# Reading a minibinder's interface with a ParB/Sulfiredoxin domain-containing protein

A phenylalanine is the only aromatic residue in the site examined here on a ParB/Sulfiredoxin domain-containing protein from Enterobacteriaceae. It lies on a mostly helical surface that mixes nonpolar and charged side chains.

Target sequence: MGDTMQQRLTQDLTQFLASLPEDDRINAINEIRMAIHQVSPFREEPVDCVLWVKNSQLMPNDYNPNNVAPPEKKLLKKSIEIDGFTQPIVVTHTDKNALEIVDGFHRHEIGKGSSSLKLRLKGYLPVTCLEGTRNQRIAATIRHNRAA

Starting sequence of the 94-residue minibinder: SKKERKERLLQEVEDRGKTATLVLDIFKLVEKYKKLDPKRVADYGKKALGYLKFLLEMAKKIKSPDVRKEVEKLEKWLKREIKKLERKIKKLEQ

Predicted starting complex, target first:
């Protein structure tokens, strides 16, 4: 009985998603991933929930850029173009509609600047959001870890 | 042990609540992305209703007094969500 319900629910979900235009499908999948994340035993881990977002939603931090030497950036670009993104860009929320990059600035630059990756990824880039990106949550998490 | 059995039953109650929450969240996405087709939304709503009613029946089968209060909270919540969904389906079919 439970197995039949899981199979049916999965079929209904995938049929719904397949019925959506591409951009809506990507966004609906993101929302489903966030919903699954909320019930996941790994909810405290940002990598449990990787989302695909438009580059226009990402805000780079230009105040203290760390430059990777040009040969290392070239190798990273080639790796991403051949193998795809194996690591998401790490972001945090700064307001309701913007995501500030915390880590992965070169992965963002490469994804934004590569014509082949833009076409292949439809203008989307993979991100993880730091849980507790709001200052209070981040501070509480740090205090808890230090008290342990 | 008795403690391990109680913990397993509490986990079962929690898992069924999480499943119901996911069913409702999926229906909210259907409402959002198909709102111009209320008959299609109603059809998905009936599927969600079936899932919630099935989860309610599974919750009723948990008879242990060790988790009675938690099961009763789940049943009450599911009954409320079922009624809300039934009203929404009726409105969509008007």
């Amino acid at each position: 009985m439970g197995d039949t319900m899981q199979q049916r629910l999965t079929q209904d979900l995938t049929q719904f998603l397949a019925s959506l235009p591409e951009d809506d499908r990507i966004n609906a999948i993101n929302e489903i991933r966030m919903a699954i994340h909320q019930v996941s035993p790994f909810r405290e881990e940002p990598v449990d929930c990787v989302l695909w977002v438009k580059n226009s939603q990402l805000m780079p931090n230009d105040y203290n850029p760390n430059n990777v030497a040009p040969p290392e950036k070239k190798l990273l670009k080639k790796s991403i173009e051949i193998d795809g993104f194996t690591q998401p860009i790490v972001v945090t929320h700064t307001d309701k509609n913007a995501l500030e990059i915390v880590d992965g600035f070169h992965r963002h630059e490469i994804g934004k600047g590569s014509s082949s990756l833009k076409l292949r990824l439809k203008g989307y880039l993979p991100v993880t959001c730091l849980e507790g990106t709001r200052n209070q949550r981040i501070a509480a998490t740090i205090r808890h870890n230090r008290a342990a | 042990s008795k403690k391990e059995r109680k913990e397993r039953l509490l986990q079962e109650v929690e898992d069924r609540g999480k499943t119901a929450t996911l069913v409702l969240d999926i229906f909210k996405l259907v409402e959002k992305y198909k709102k111009l087709d209320p008959k299609r939304v109603a059809d998905y709503g009936k599927k969600a209703l079936g899932y919630l009613k099935f989860l309610l029946e599974m919750a009723k089968k948990i008879k242990s007094p060790d988790v009675r209060k938690e099961v009763e909270k789940l049943e009450k919540w599911l009954k409320r969500e079922i009624k809300k969904l039934e009203r929404k389906i009726k409105k969509l079919e008007q």

All structures and binding effects described here are computed predictions, and none has been measured. Each candidate makes one or two replacements in the binder and is compared with the baseline, the best design so far. Replacements are carried forward only where stated.

## 1. D25P and L29M

Q: What happens when the binder's first helix receives D25P and L29M?

A: The modelled interaction gets weaker. In the baseline, binder D25 rests on target A35, and binder L29 meets target F16, E31 and I32. The candidate cannot be placed reliably. Proline may disrupt the helix, but its effect cannot be separated from methionine's.

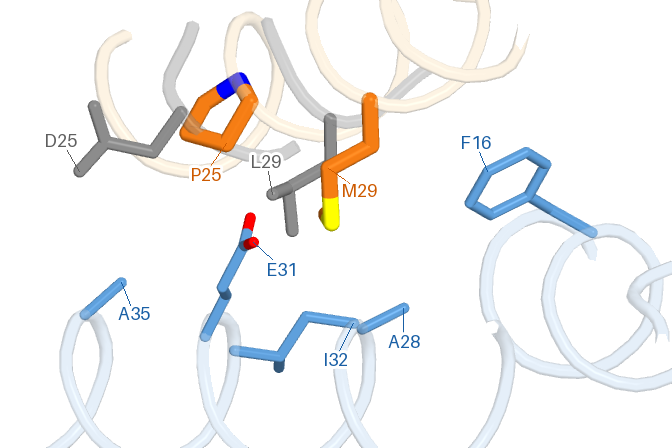
D25P and L29M near target F16, A28, E31, I32 and A35, with old side chains gray, new ones orange and target residues blue. Dashes in these pictures mark polar contacts in a single prediction; the discussion ignores those that don't recur across predictions.

## 2. T19L

Q: How does T19L, a larger and less polar residue in the first helix, fare?

A: It makes the modelled interaction much weaker. Binder T19 only grazes target M5, and the leucine version has no dependable pose. Crowding is possible, though so faint a contact does not explain the loss.

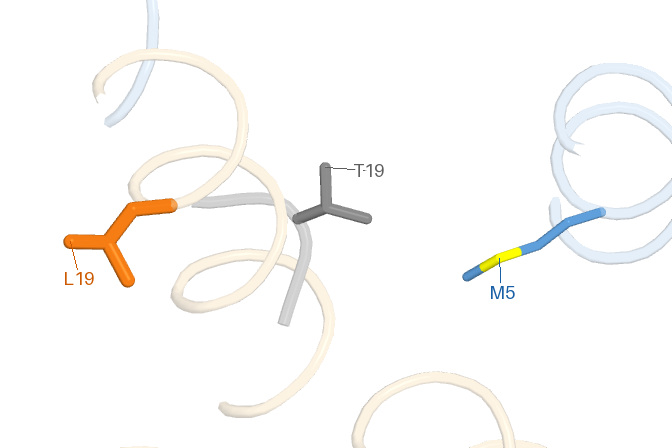
T19L beside target M5, with the candidate laid onto the baseline's pose.

## 3. F54E

Q: What follows when F54E trades an aromatic ring for an acid in the second helix?

A: The modelled interaction gets much stronger, and this candidate becomes the baseline. Binder F54 lay against target M1 and M5. Glutamate keeps the M5 contact and adds a salt bridge to target R8, suggesting that charge pairing is worth more here than extra nonpolar surface.

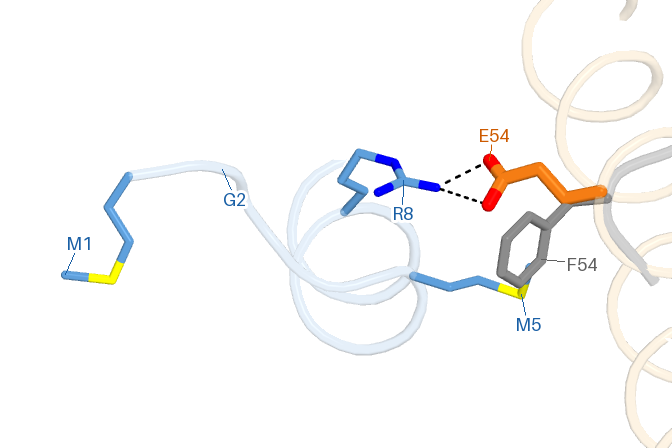
F54E with target M1, G2, M5 and R8.

## 4. Y44I and Y51F

Q: What if two second-helix tyrosines change together, as Y44I and Y51F?

A: A much weaker modelled interaction results. Binder Y44 touched target F16. Binder Y51 nestled against target M5, R8 and L9, hydrogen bonding to D12 and the backbone of R8 and L9. Phenylalanine lacks the hydroxyl for such bonds, but the new pose is uncertain and either replacement could contribute.

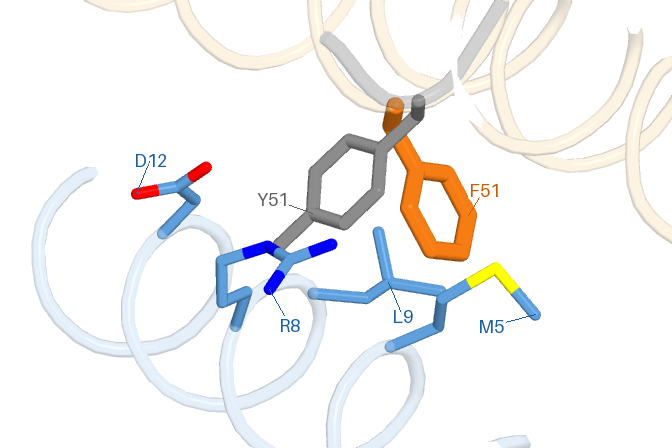
Y51F with target M5, R8, L9 and D12.

## 5. Y51F and E54D

Q: How does Y51F do alongside E54D, which shortens the acid?

A: The modelled interaction becomes much weaker. Binder F51 still meets target M5, R8 and L9 but loses the hydrogen bonds. Binder D54 keeps the salt bridge to target R8 but loses M5. Both losses may matter, since neither is tested alone.

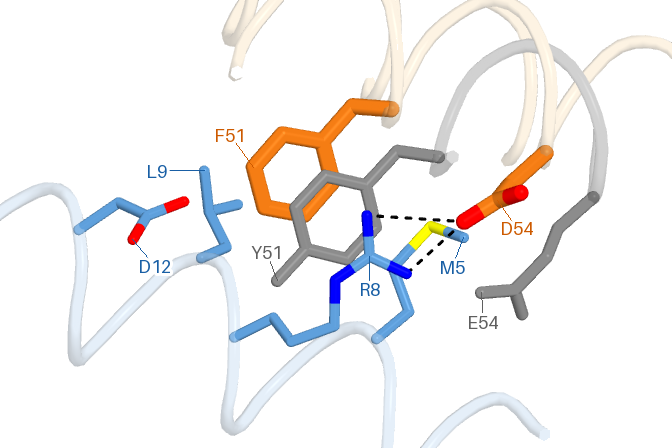
Y51F and E54D among target M5, R8, L9 and D12.

## 6. Y33E and Y51A

Q: What comes of Y33E and Y51A, one in each interface helix?

A: The pair greatly weakens the modelled interaction, leaving no trustworthy pose. Binder Y33 covered target F16, L20, D24, N27 and A28 and hydrogen bonded to E31. Glutamate there could repel the target's acids, while alanine at binder position 51 removes both ring and hydroxyl.

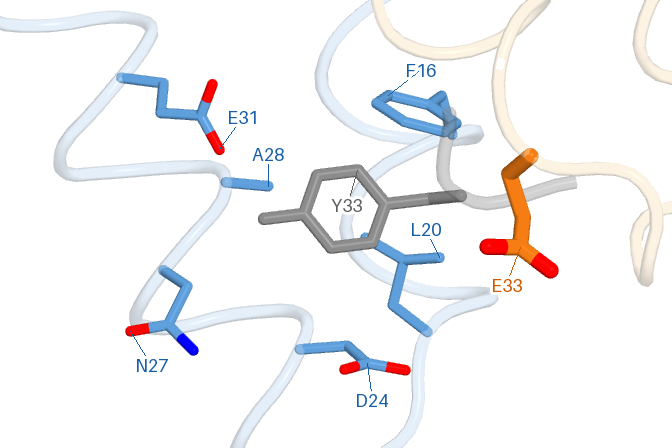
Y33E near target F16, L20, D24, N27, A28 and E31, with the candidate laid onto the baseline's pose.

## 7. V41L

Q: What does one extra carbon in the second helix, V41L, do?

A: The modelled interaction weakens. Neither side chain touches the target steadily, yet binder K34, Y44 and K47 lose contacts with target S19, F16 and D12, respectively. Leucine may disturb the binder's own packing and so move its neighbours.

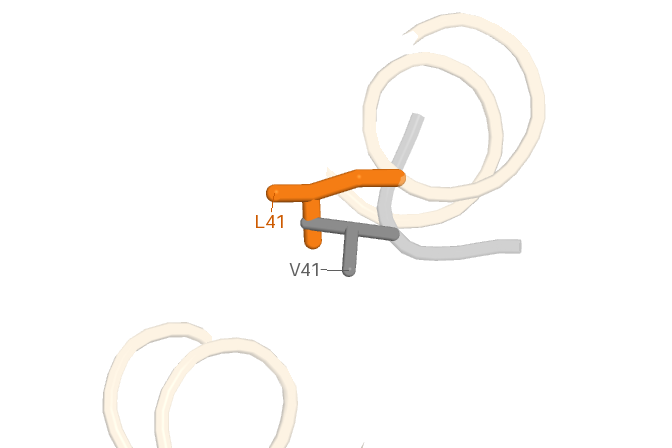
V41L, with no target residue close enough to draw.

## 8. K18D

Q: What is the effect of reversing a first-helix charge with K18D?

A: The modelled interaction stays about the same. Aspartate touches target V39 as lysine did, so charge appears to matter little here.

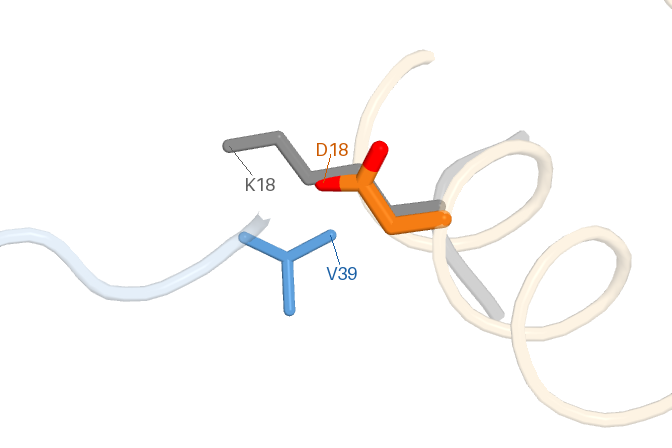
K18D beside target V39.

## 9. K18Q

Q: How does a neutral amide, K18Q, compare with the baseline's lysine?

A: It leaves the modelled interaction essentially unchanged. Contact with target V39 fades, while binder I26 picks up target L9. Position 18 seems tolerant.

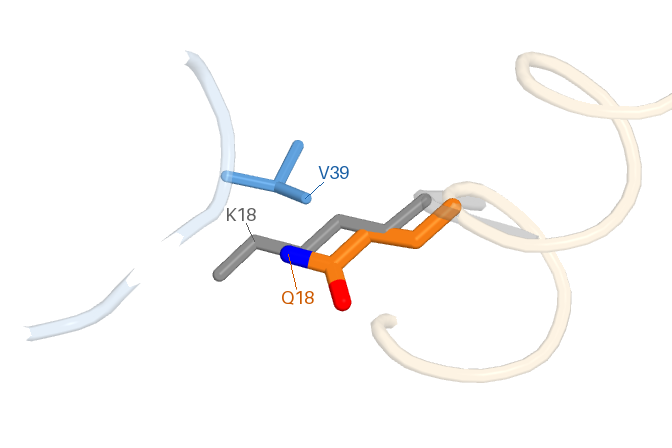
K18Q beside target V39.

## 10. K18D and L29V

Q: What happens when K18D is combined with L29V, further along the first helix?

A: The modelled interaction gets stronger, and both replacements enter the baseline. Binder D18 still touches target V39. Binder V29 keeps target F16 and I32 and exchanges E31 for A28, while binder Y33 settles against target E31. Because K18D alone made little difference, valine probably deserves the credit, perhaps by fitting this nonpolar patch more neatly.

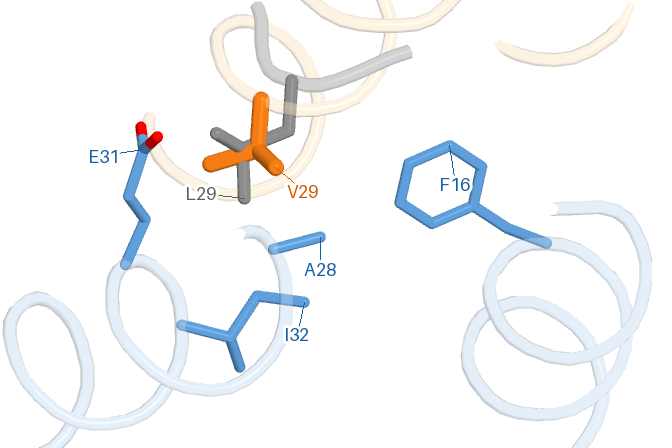
L29V with target F16, A28, E31 and I32.

## 11. Y51D and E54W

Q: Suppose the acidic and aromatic positions trade places through Y51D and E54W. What follows?

A: The modelled interaction is much weaker. Binder D51 takes over the salt bridge to target R8 and still meets M5, but tyrosine's hydrogen bonds and its contact with target L9 vanish. Binder W54 lies against target M1 and M5, and binder D25 and K34 lose contacts. The salt bridge alone apparently cannot replace the earlier arrangement.

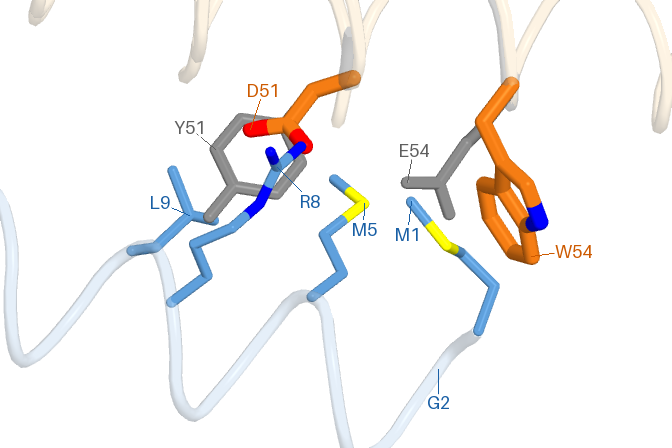
Y51D and E54W near target M1, G2, M5, R8 and L9, with the old binder laid onto the new pose.

## 12. V23I and Y44N

Q: How do V23I in the first helix and Y44N in the second fare?

A: The modelled interaction holds roughly level. Binder I23 keeps valine's contact with target L9, N44 lets go of target F16, and binder I26 loses target L13. Tyrosine may be dispensable here, unless isoleucine compensates for its loss.

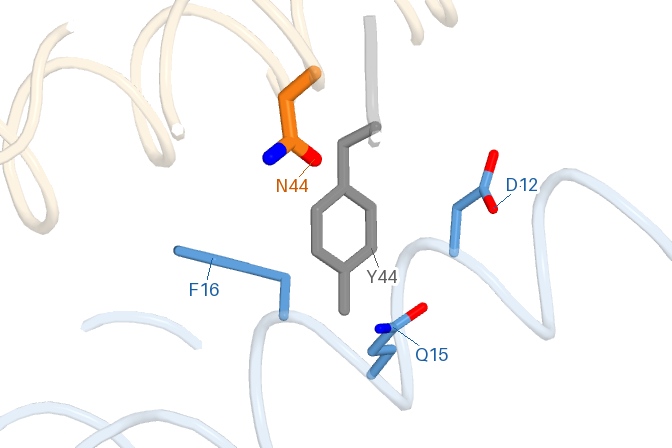
Y44N with target D12, Q15 and F16.

## 13. I26W and K32E

Q: What results from I26W and K32E, both in the first helix?

A: Together they weaken the modelled interaction. Binder W26 reaches target L9 and D12 as well as L13. Binder E32 gains a salt bridge to target R146 but sits near the like charge of target E31, lysine's former partner. Binder Y33 also loses its hydrogen bond to that acid. Repulsion is a plausible cause, as is tryptophan's bulk.

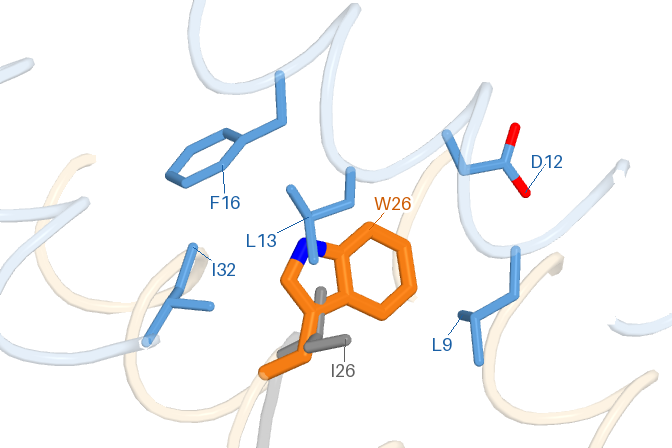
I26W among target L9, D12, L13, F16 and I32.

## 14. D18G and R40L

Q: What if D18G and R40L remove a charge from each interface helix?

A: There is little change in the modelled interaction. Binder G18 only brushes target V39, and L40 gives up arginine's faint contact with target S19. Both positions appear peripheral.

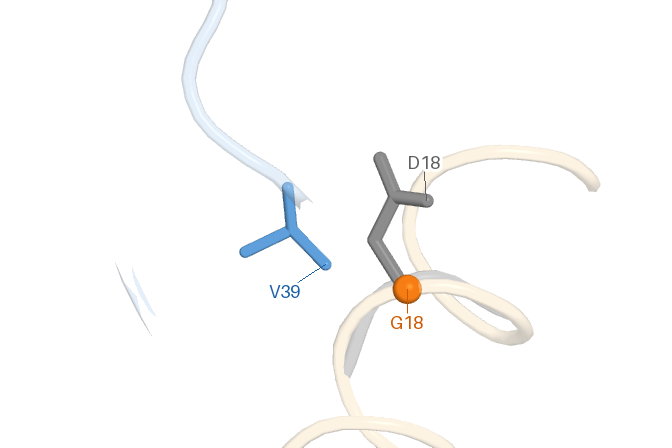
D18G beside target V39.

## 15. D25S and K47L

Q: How does the design respond to D25S in the first helix and K47L in the second?

A: Its modelled interaction gets weaker, and the pose moves. Binder S25 scarcely reaches target A35, while L47 still touches target D12 but cannot form lysine's salt bridge. That lost pairing is a likely contributor, though it is not isolated.

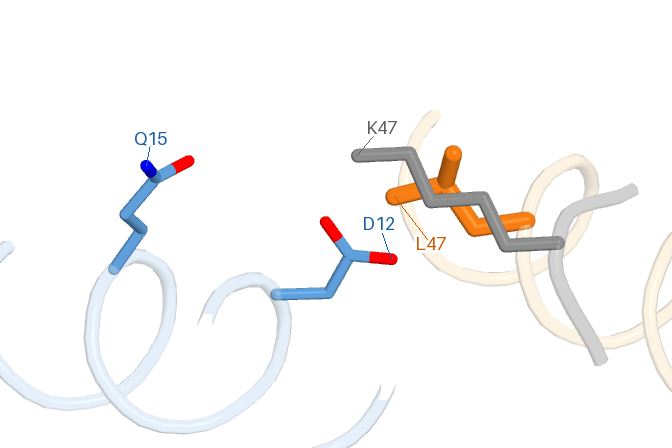
K47L with target D12 and Q15.

## 16. K32H

Q: What does histidine bring to the first helix in K32H?

A: It brings a weaker modelled interaction. Lysine's packing and salt bridge with target E31 give way to a hydrogen bond, and binder D18 and L22 lose contacts further along the helix. Together with candidate 13, this suggests that a long, positive side chain suits the position.

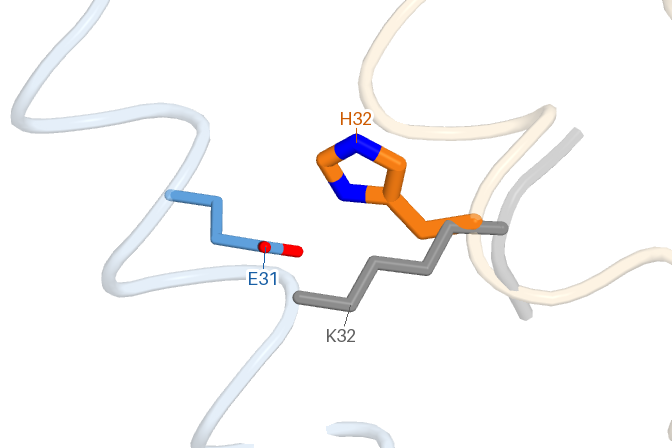
K32H beside target E31.

## 17. V30L

Q: What happens when V30L enlarges a nonpolar side chain in the first helix?

A: The modelled interaction turns weaker. Leucine adds target L13 to the existing F16 contact, but the binder repositions, and its Y33 loses target N27 and E31. The added bulk seems to cost more than it gains.

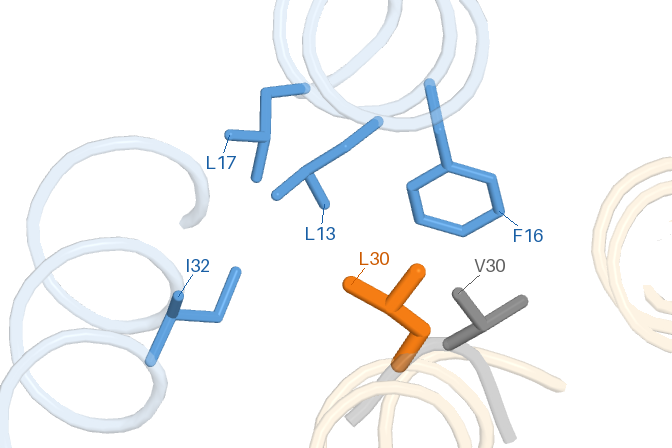
V30L with target L13, F16, L17 and I32.

## 18. Y33I

Q: How does Y33I, a branched aliphatic residue in place of a ring, fare?

A: The modelled interaction gets much weaker, with no reliable placement. Binder Y33 spanned target F16, L20, D24, N27, A28 and E31, hydrogen bonding to the last. Isoleucine has no hydroxyl and presumably cannot cover that surface.

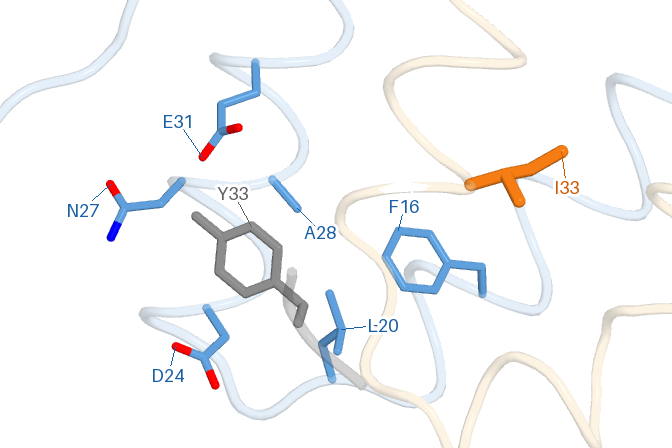
Y33I near target F16, L20, D24, N27, A28 and E31, with the candidate laid onto the baseline's pose.

## What this target wants from a binder

Candidate 10 is the best design overall. It carries K18D, L29V and F54E, and its modelled interaction is much stronger than the starting design's, with a confidently predicted interface.

Final sequence: SKKERKERLLQEVEDRGDTATLVLDIFKVVEKYKKLDPKRVADYGKKALGYLKELLEMAKKIKSPDVRKEVEKLEKWLKREIKKLERKIKKLEQ

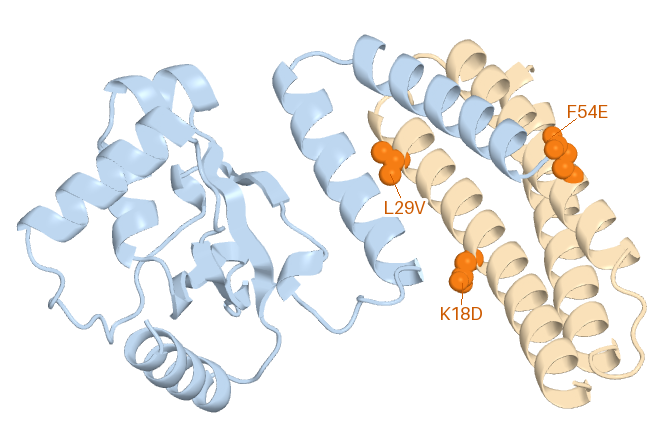
The whole final complex, with the target pale blue, the binder pale orange and side chains that differ from the start as orange spheres.

The predictions favor tyrosines at binder positions 33 and 51, each combining broad packing with hydrogen bonding. The evidence is most direct for Y33, since Y51 only changes alongside other residues. Between them, binder V23, I26, V29 and V30 cover target L9, L13, F16, A28 and I32, with compact valine preferred over leucine at 29 and 30.

Around this core, the models favor complementary charges: binder K32 with target E31, binder K47 with target D12, and especially binder E54 with target R8. Binder position 18 accepts varied chemistry, and 40 and 44 may too.

The predictions argue against leucine at binder positions 19, 30 and 41 and, less directly, against proline within the first helix or an acid facing target E31. They favor a close nonpolar fit that leaves the two tyrosines and the salt bridges in place.